Client: My target is the sporulation protein YabP from Halobacteroidaceae: MSKHQVRMDNRELLEIEGVIEVINFSDEQISLATELGPLLILGEDLNIQQLNLDNGELIVDGYINGLDYSQDDNGDGILSNLFK

The starting design is a 69-residue minibinder: DNTKSELYIIAFRLLKEYKRRLKEKGKDSKKKISIASNVFIILVKAAYANNVDAEEFEEIMESLLELLQ

Computed backbone of the complex, before any changes:
Amino acid sequence: MSKHQVRMDNRELLEIEGVIEVINFSDEQISLATELGPLLILGEDLNIQQLNLDNGELIVDGYINGLDYSQDDNGDGILSNLFK
Amino acid sequence: DNTKSELYIIAFRLLKEYKRRLKEKGKDSKKKISIASNVFIILVKAAYANNVDAEEFEEIMESLLELLQ
């Protein structure tokens, strides 16, 4: 049974479930805590269309360039090196 | 109750307005936007913890935006 689901249409719309918290945001990046770990959304002209943290739902529109789950608990990953 | 989500949506919208205003003045920088984003997220969490409703939060954030250059 999945606690976290991501659906993407046409690289223009993301529907995400299992969202725990918003870590950071901009029109080029949205960083989230999810049931399966941190998720970084990379894009252009991103907008939060809907957010319901009680249900863990997020809908983002814009142009999607990437989804990145590279940061986890060990802290010795690529993102750790970028932030020093 | 979906108040926290509304606070994030307001903060996101006003961050984009801040970026737009900086760009009009020729002051746009990724560092300023990154700092503002972190501050806005902190303010959302503080507002939620203090039961500030969405209308009050928006007024506070718009006032803050006027102070930012």

How does it sit?

Consultant: Two binder helices lie against the target's strands. On helix 1, Tyr8, Ile9, Phe12 and Leu15 cover a hydrophobic patch that includes the target's Val22, Phe25, Ile48, Leu51 and Leu53, while flanking lysines reach acidic residues. Helix 2 brings Ser37, Asn38 and Ile41 to the target's Asn24 and Phe25. These structures and every effect on binding, however plausible, are computed rather than measured.

Client: What does tyrosine 8 to aspartate do?

Consultant: Predicted binding is reduced. Tyr8 hydrogen-bonds to the target's Glu21 and rests against Val22, Leu51 and Leu53, whereas the mutant cannot be placed reliably. A short acid probably suits neither the hydrophobic patch nor the nearby glutamate.

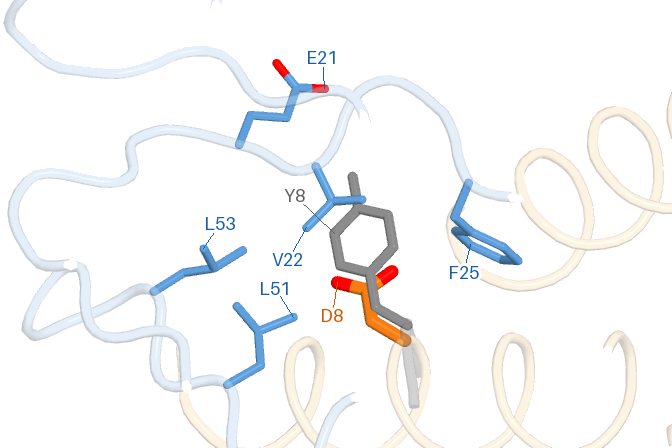
Tyrosine 8 to aspartate, with the old side chain gray, the new one orange and the target's Glu21, Val22, Leu51 and Leu53 blue. Throughout, dashed lines are the polar contacts of just the one model drawn; the text follows the consensus of the predictions, so the two can differ.

Client: And serine 5 to glycine?

Consultant: This mutant is a better predicted binder and becomes the running best. Ser5, on helix 1, touches the target's Leu51 and hydrogen-bonds to its Leu53 backbone; glycine only grazes them. However, binder Ile9 gains target Ile48 and Gln50, and binder Phe12 gains target Ile30, so losing the side chain may let the helix settle closer.

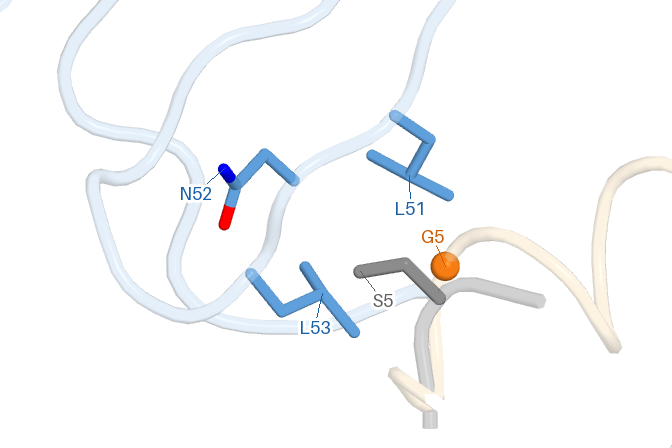
Serine 5 to glycine, beside the target's Leu51, Asn52 and Leu53.

Client: With Gly5 kept, how does leucine 15 to lysine fare?

Consultant: It is expected to be a much weaker binder. Lysine keeps leucine's contacts with the target's Phe25 and Ser26 and adds a salt bridge to Asp27, so the contacts alone don't explain the loss. Partly burying a charge beside the aromatic ring may be costly.

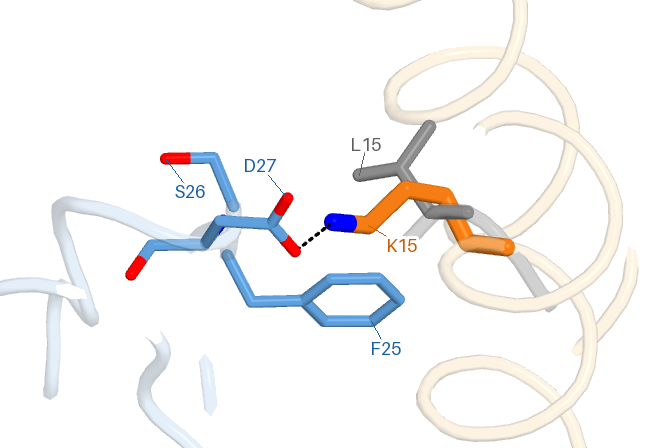
Leucine 15 to lysine, with the target's Phe25, Ser26 and Asp27.

Client: What about isoleucine 9 to proline?

Consultant: Predicted binding is sharply reduced. Ile9 lies against the target's Ile48, Gln50 and Leu51, and with proline no dependable complex emerges. Proline lacks the backbone hydrogen that a helix uses for bonding, so it probably distorts helix 1.

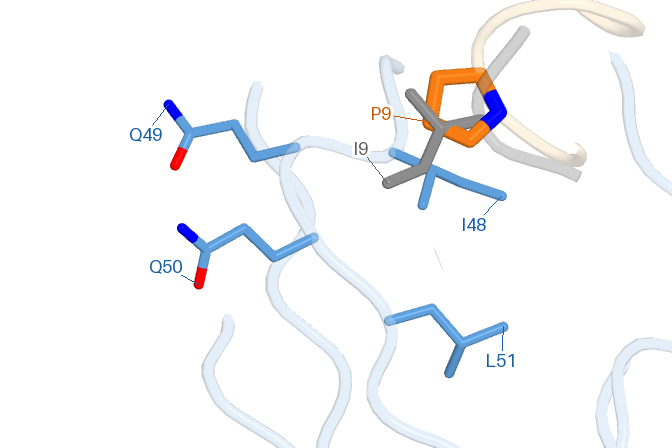
Isoleucine 9 to proline, near the target's Ile48, Gln50 and Leu51.

Client: On helix 2, what comes of serine 37 to aspartate?

Consultant: That gives a far poorer predicted binder. Serine hydrogen-bonds to the target's Asn24 and the Phe25 backbone; aspartate loses both bonds and only brushes Phe25 and Ser26. The binder's Phe12 and Leu15 also lose some packing, suggesting that a larger, charged group fits badly here.

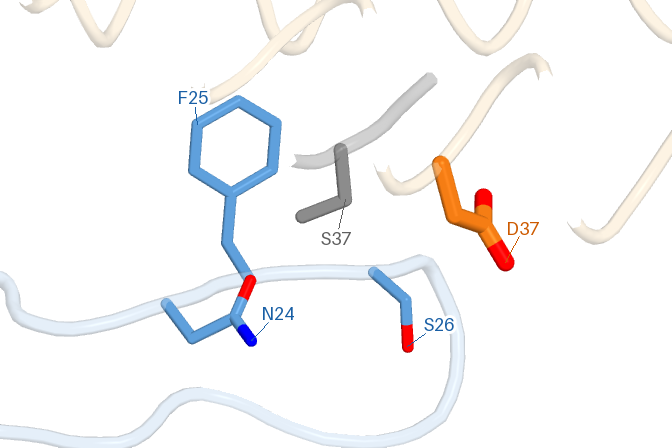
Serine 37 to aspartate, beside the target's Asn24, Phe25 and Ser26.

Client: How about tyrosine 8 to serine?

Consultant: Predicted binding is greatly reduced, and the mutant's placement is uncertain. Serine retains a hydroxyl but is probably too short to reach the target's Glu21 or cover Val22, Leu51 and Leu53. Together with the aspartate result, this points to the value of the large ring.

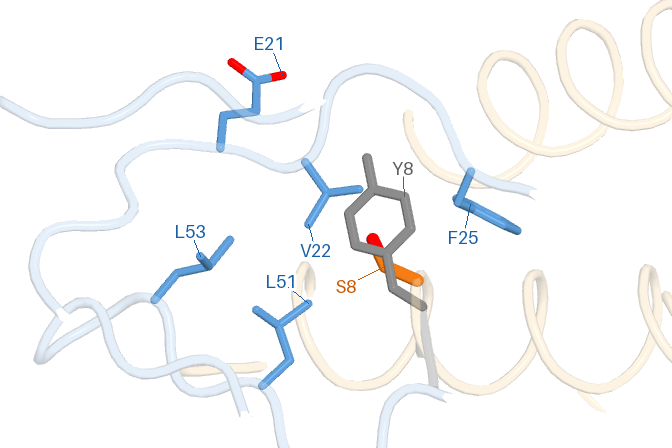
Tyrosine 8 to serine, with the target's Glu21, Val22, Leu51 and Leu53.

Client: What happens with lysine 16 to histidine?

Consultant: A weaker binder is expected. From helix 1, both side chains hydrogen-bond to the target's Leu46 backbone, and histidine also touches Asp27. The contacts offer no clear reason for the decline, and Lys16 stays.

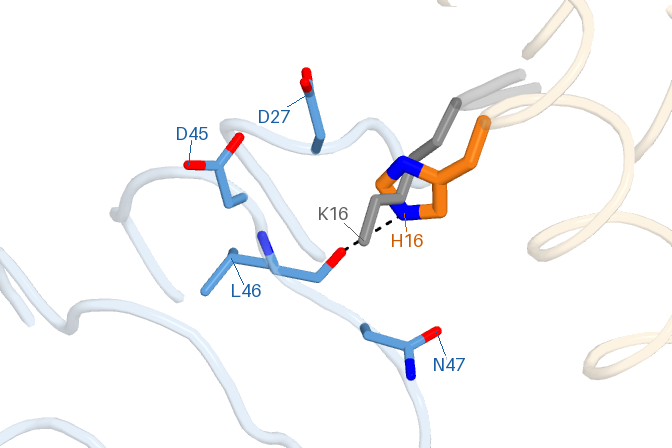
Lysine 16 to histidine, near the target's Asp27 and Leu46.

Client: And isoleucine 33 to leucine?

Consultant: Predicted binding is essentially unchanged, so the running best keeps isoleucine. Either residue only skims the target's Asp27 from helix 2, which probably leaves little for such a conservative substitution to alter.

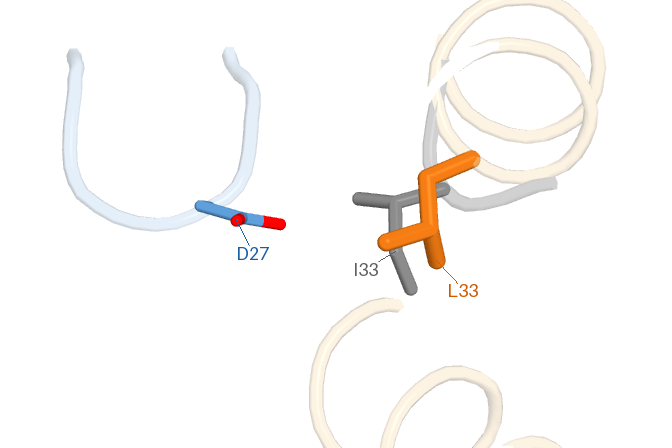
Isoleucine 33 to leucine, beside the target's Asp27.

Client: What does phenylalanine 12 to leucine do?

Consultant: The mutant is a comparable predicted binder, and Phe12 stays. Leucine keeps the target's Phe25 and Ile48 while exchanging Ile30 and Leu46 for Ser26 and Asn47, and binder Lys16 gains a salt bridge to target Asp45. Hydrophobic bulk seems sufficient here, even without a ring.

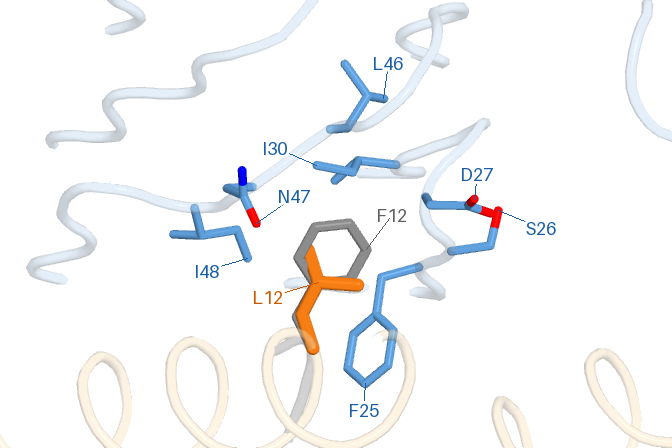
Phenylalanine 12 to leucine, among the target's Phe25, Ile30, Leu46 and Ile48.

Client: How does isoleucine 9 to tyrosine fare?

Consultant: It is a much poorer predicted binder. Tyrosine holds on to the target's Ile48 but loses Gln50 and Leu51. The long ring apparently cannot fit where the compact, branched isoleucine does, so a bigger residue covers less of the patch.

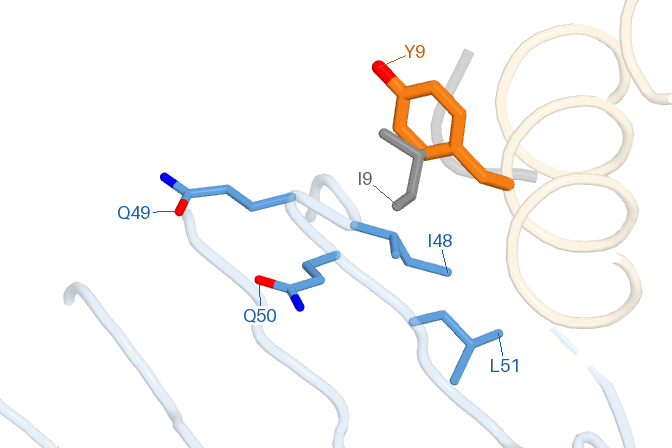
Isoleucine 9 to tyrosine, with the target's Ile48, Gln50 and Leu51.

Client: What about glycine 5 to leucine?

Consultant: Predicted binding is strongly reduced. Glycine sits just within reach of the target's Leu51 and Leu53, and leucine leaves no convincing bound arrangement. Since glycine also outperforms serine, there is probably very little room at this spot.

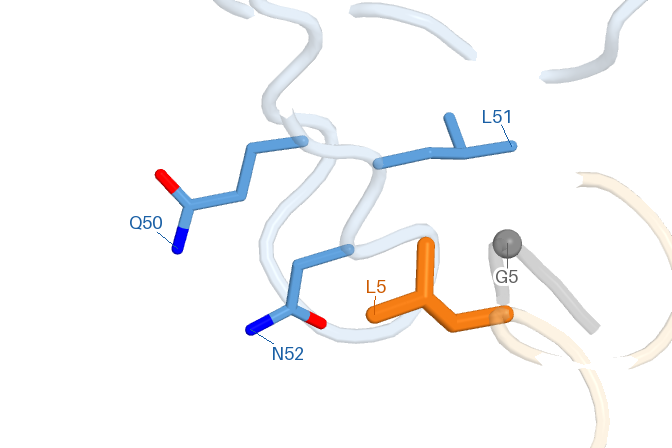
Glycine 5 to leucine, near the target's Gln50, Leu51 and Asn52.

Client: And alanine 11 to phenylalanine?

Consultant: This is expected to be a far weaker binder. Ala11, on helix 1, makes only glancing contact with the target's Phe25, and the mutant has no trustworthy placement. An added ring may crowd Phe25, which several binder residues already surround.

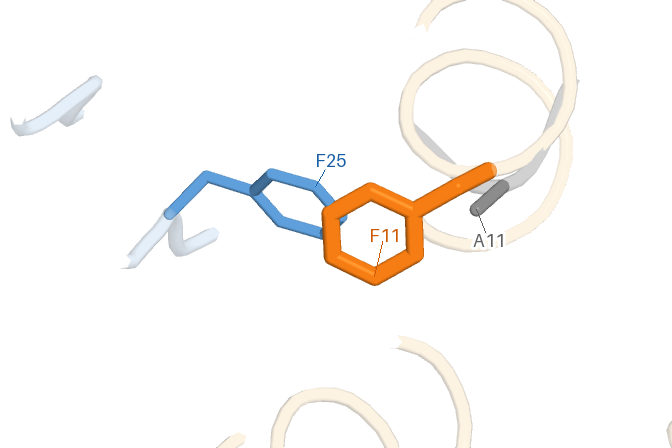
Alanine 11 to phenylalanine, laid onto the earlier design's pose beside the target's Phe25.

Client: What follows from serine 37 to isoleucine?

Consultant: Predicted binding is greatly reduced, with no well-defined complex. Isoleucine's side chain cannot make serine's hydrogen bonds to the target's Asn24 and Phe25, and its branched bulk may hold helix 2 away from that strand.

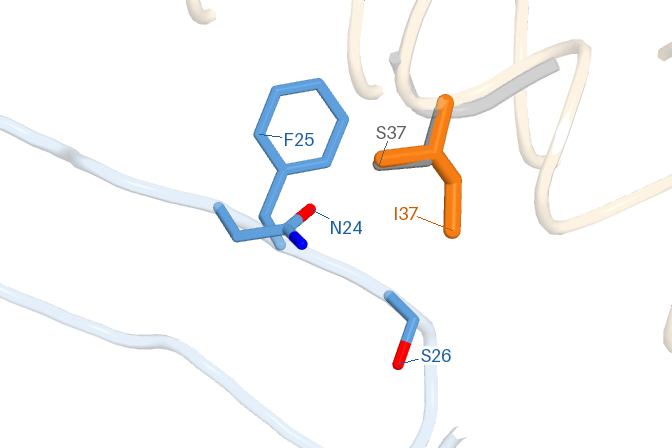
Serine 37 to isoleucine, with the target's Asn24, Phe25 and Ser26.

Client: How about leucine 15 to glutamate?

Consultant: It is a poorer predicted binder. Glutamate still meets the target's Phe25 and Ser26, while binder Asp1 gains a backbone hydrogen bond to target Asp54 but brings like charges together. With both charges unfavorable at position 15, a hydrophobic side chain seems preferred.

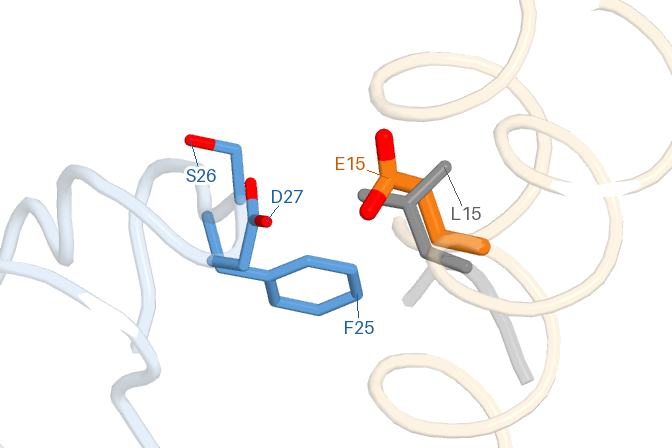
Leucine 15 to glutamate, beside the target's Phe25, Ser26 and Asp27.

Client: What does lysine 4 to asparagine do?

Consultant: Predicted binding is reduced. Asparagine, early in helix 1, still touches the target's Leu53 but loses the salt bridge to Glu21, and binder Tyr8 loses its hydrogen bond to that glutamate. The binder's Lys45 pairs with it instead, apparently without making up the difference.

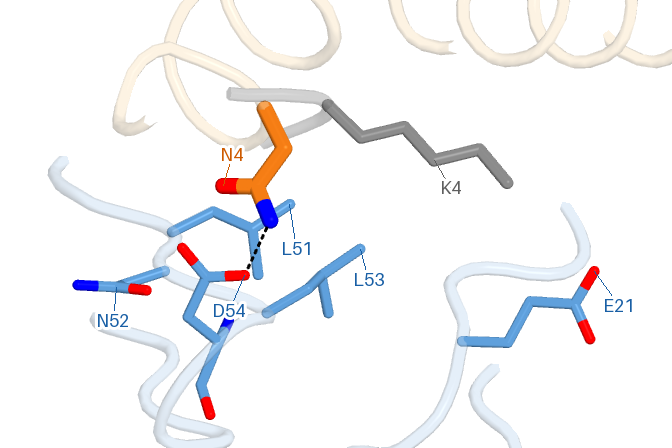
Lysine 4 to asparagine, near the target's Glu21 and Leu53.

Client: And isoleucine 41 to tyrosine?

Consultant: The mutant is expected to be a weaker binder. Ile41 rests on the target's Asn24 and Phe25; tyrosine adds packing and backbone hydrogen bonds with Val22 and Ile23. Yet binder Ser37 loses its bond to target Asn24, so accommodating the ring may shift helix 2.

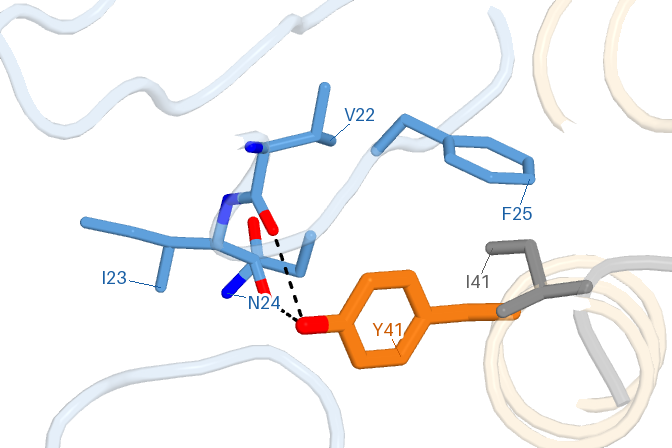
Isoleucine 41 to tyrosine, along the target's Val22, Ile23, Asn24 and Phe25.

Client: What about serine 37 to glycine?

Consultant: Predicted binding is improved, and Gly37 joins Gly5 in the running best. Serine's hydrogen bonds vanish, leaving faint contact with the target's Asn24 and Phe25. Meanwhile binder Tyr8 gains target Phe25, and binder Lys19 forms a salt bridge with target Glu28. Given the aspartate and isoleucine results, smallness probably matters more here than hydrogen bonding.

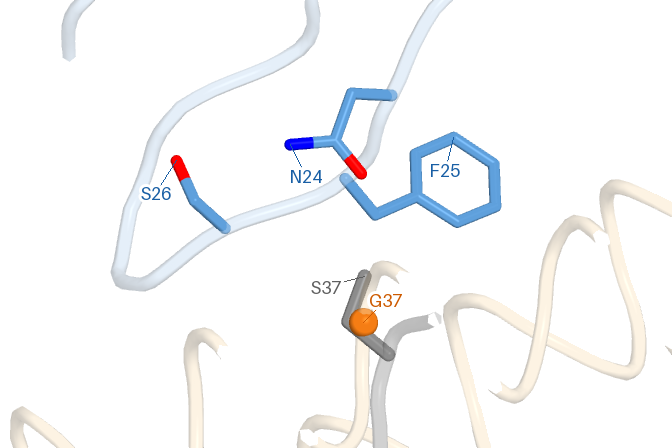
Serine 37 to glycine, beside the target's Asn24, Phe25 and Ser26.

Client: How does alanine 46 to glutamate fare?

Consultant: It is a better predicted binder and becomes the running best. Neither residue makes lasting contact with the target from this helix 2 position, so the contacts don't explain the gain. An effect on overall charge or the binder's own fold is possible.

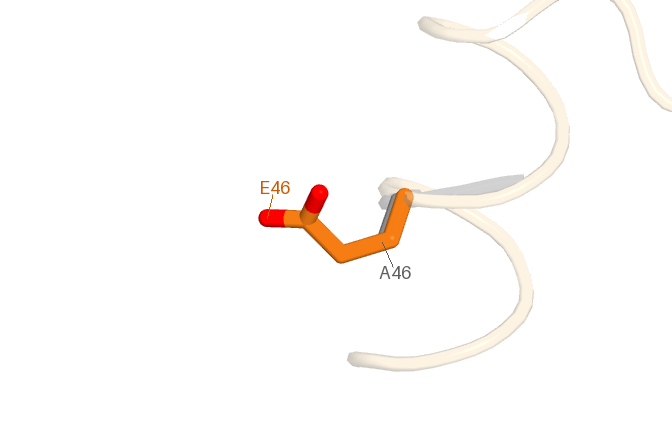
Alanine 46 to glutamate, with no target residue close enough to draw.

Client: Which design is best overall?

Consultant: The one combining serine 5 to glycine, serine 37 to glycine and alanine 46 to glutamate. It is a far better predicted binder than the start, with a confidently modelled interface: DNTKGELYIIAFRLLKEYKRRLKEKGKDSKKKISIAGNVFIILVKEAYANNVDAEEFEEIMESLLELLQ

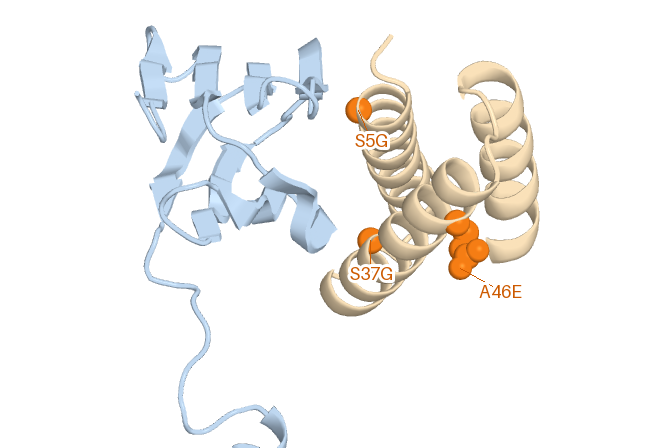
The final complex, with the target pale blue, the binder pale orange and the side chains that differ from the start as orange spheres.

Client: So what does this target want from a binder?

Consultant: The predictions favor a hydrophobic helical face over the target's Val22, Phe25, Ile48, Leu51 and Leu53. On the binder, that means tyrosine at 8, compact isoleucine at 9, phenylalanine or leucine at 12 and leucine at 15, supported by isoleucine at 41. Around that core, they favor Lys4 paired with target Glu21 and Lys16 reaching the target's Leu46 backbone. The modelled interface also has binder Lys19 beside target Asp27 and Glu28, and binder Asn38 bonded to target Asn24.

Where the helices approach the strands, at binder positions 5 and 37, the predictions prefer glycine even at the cost of hydrogen bonds. Away from the interface they prefer glutamate at 46, for unclear reasons. They argue against added bulk at 5, 11 and 37, tyrosine at 9 or 41, proline at 9, short polar residues at 8, and either charge at 15.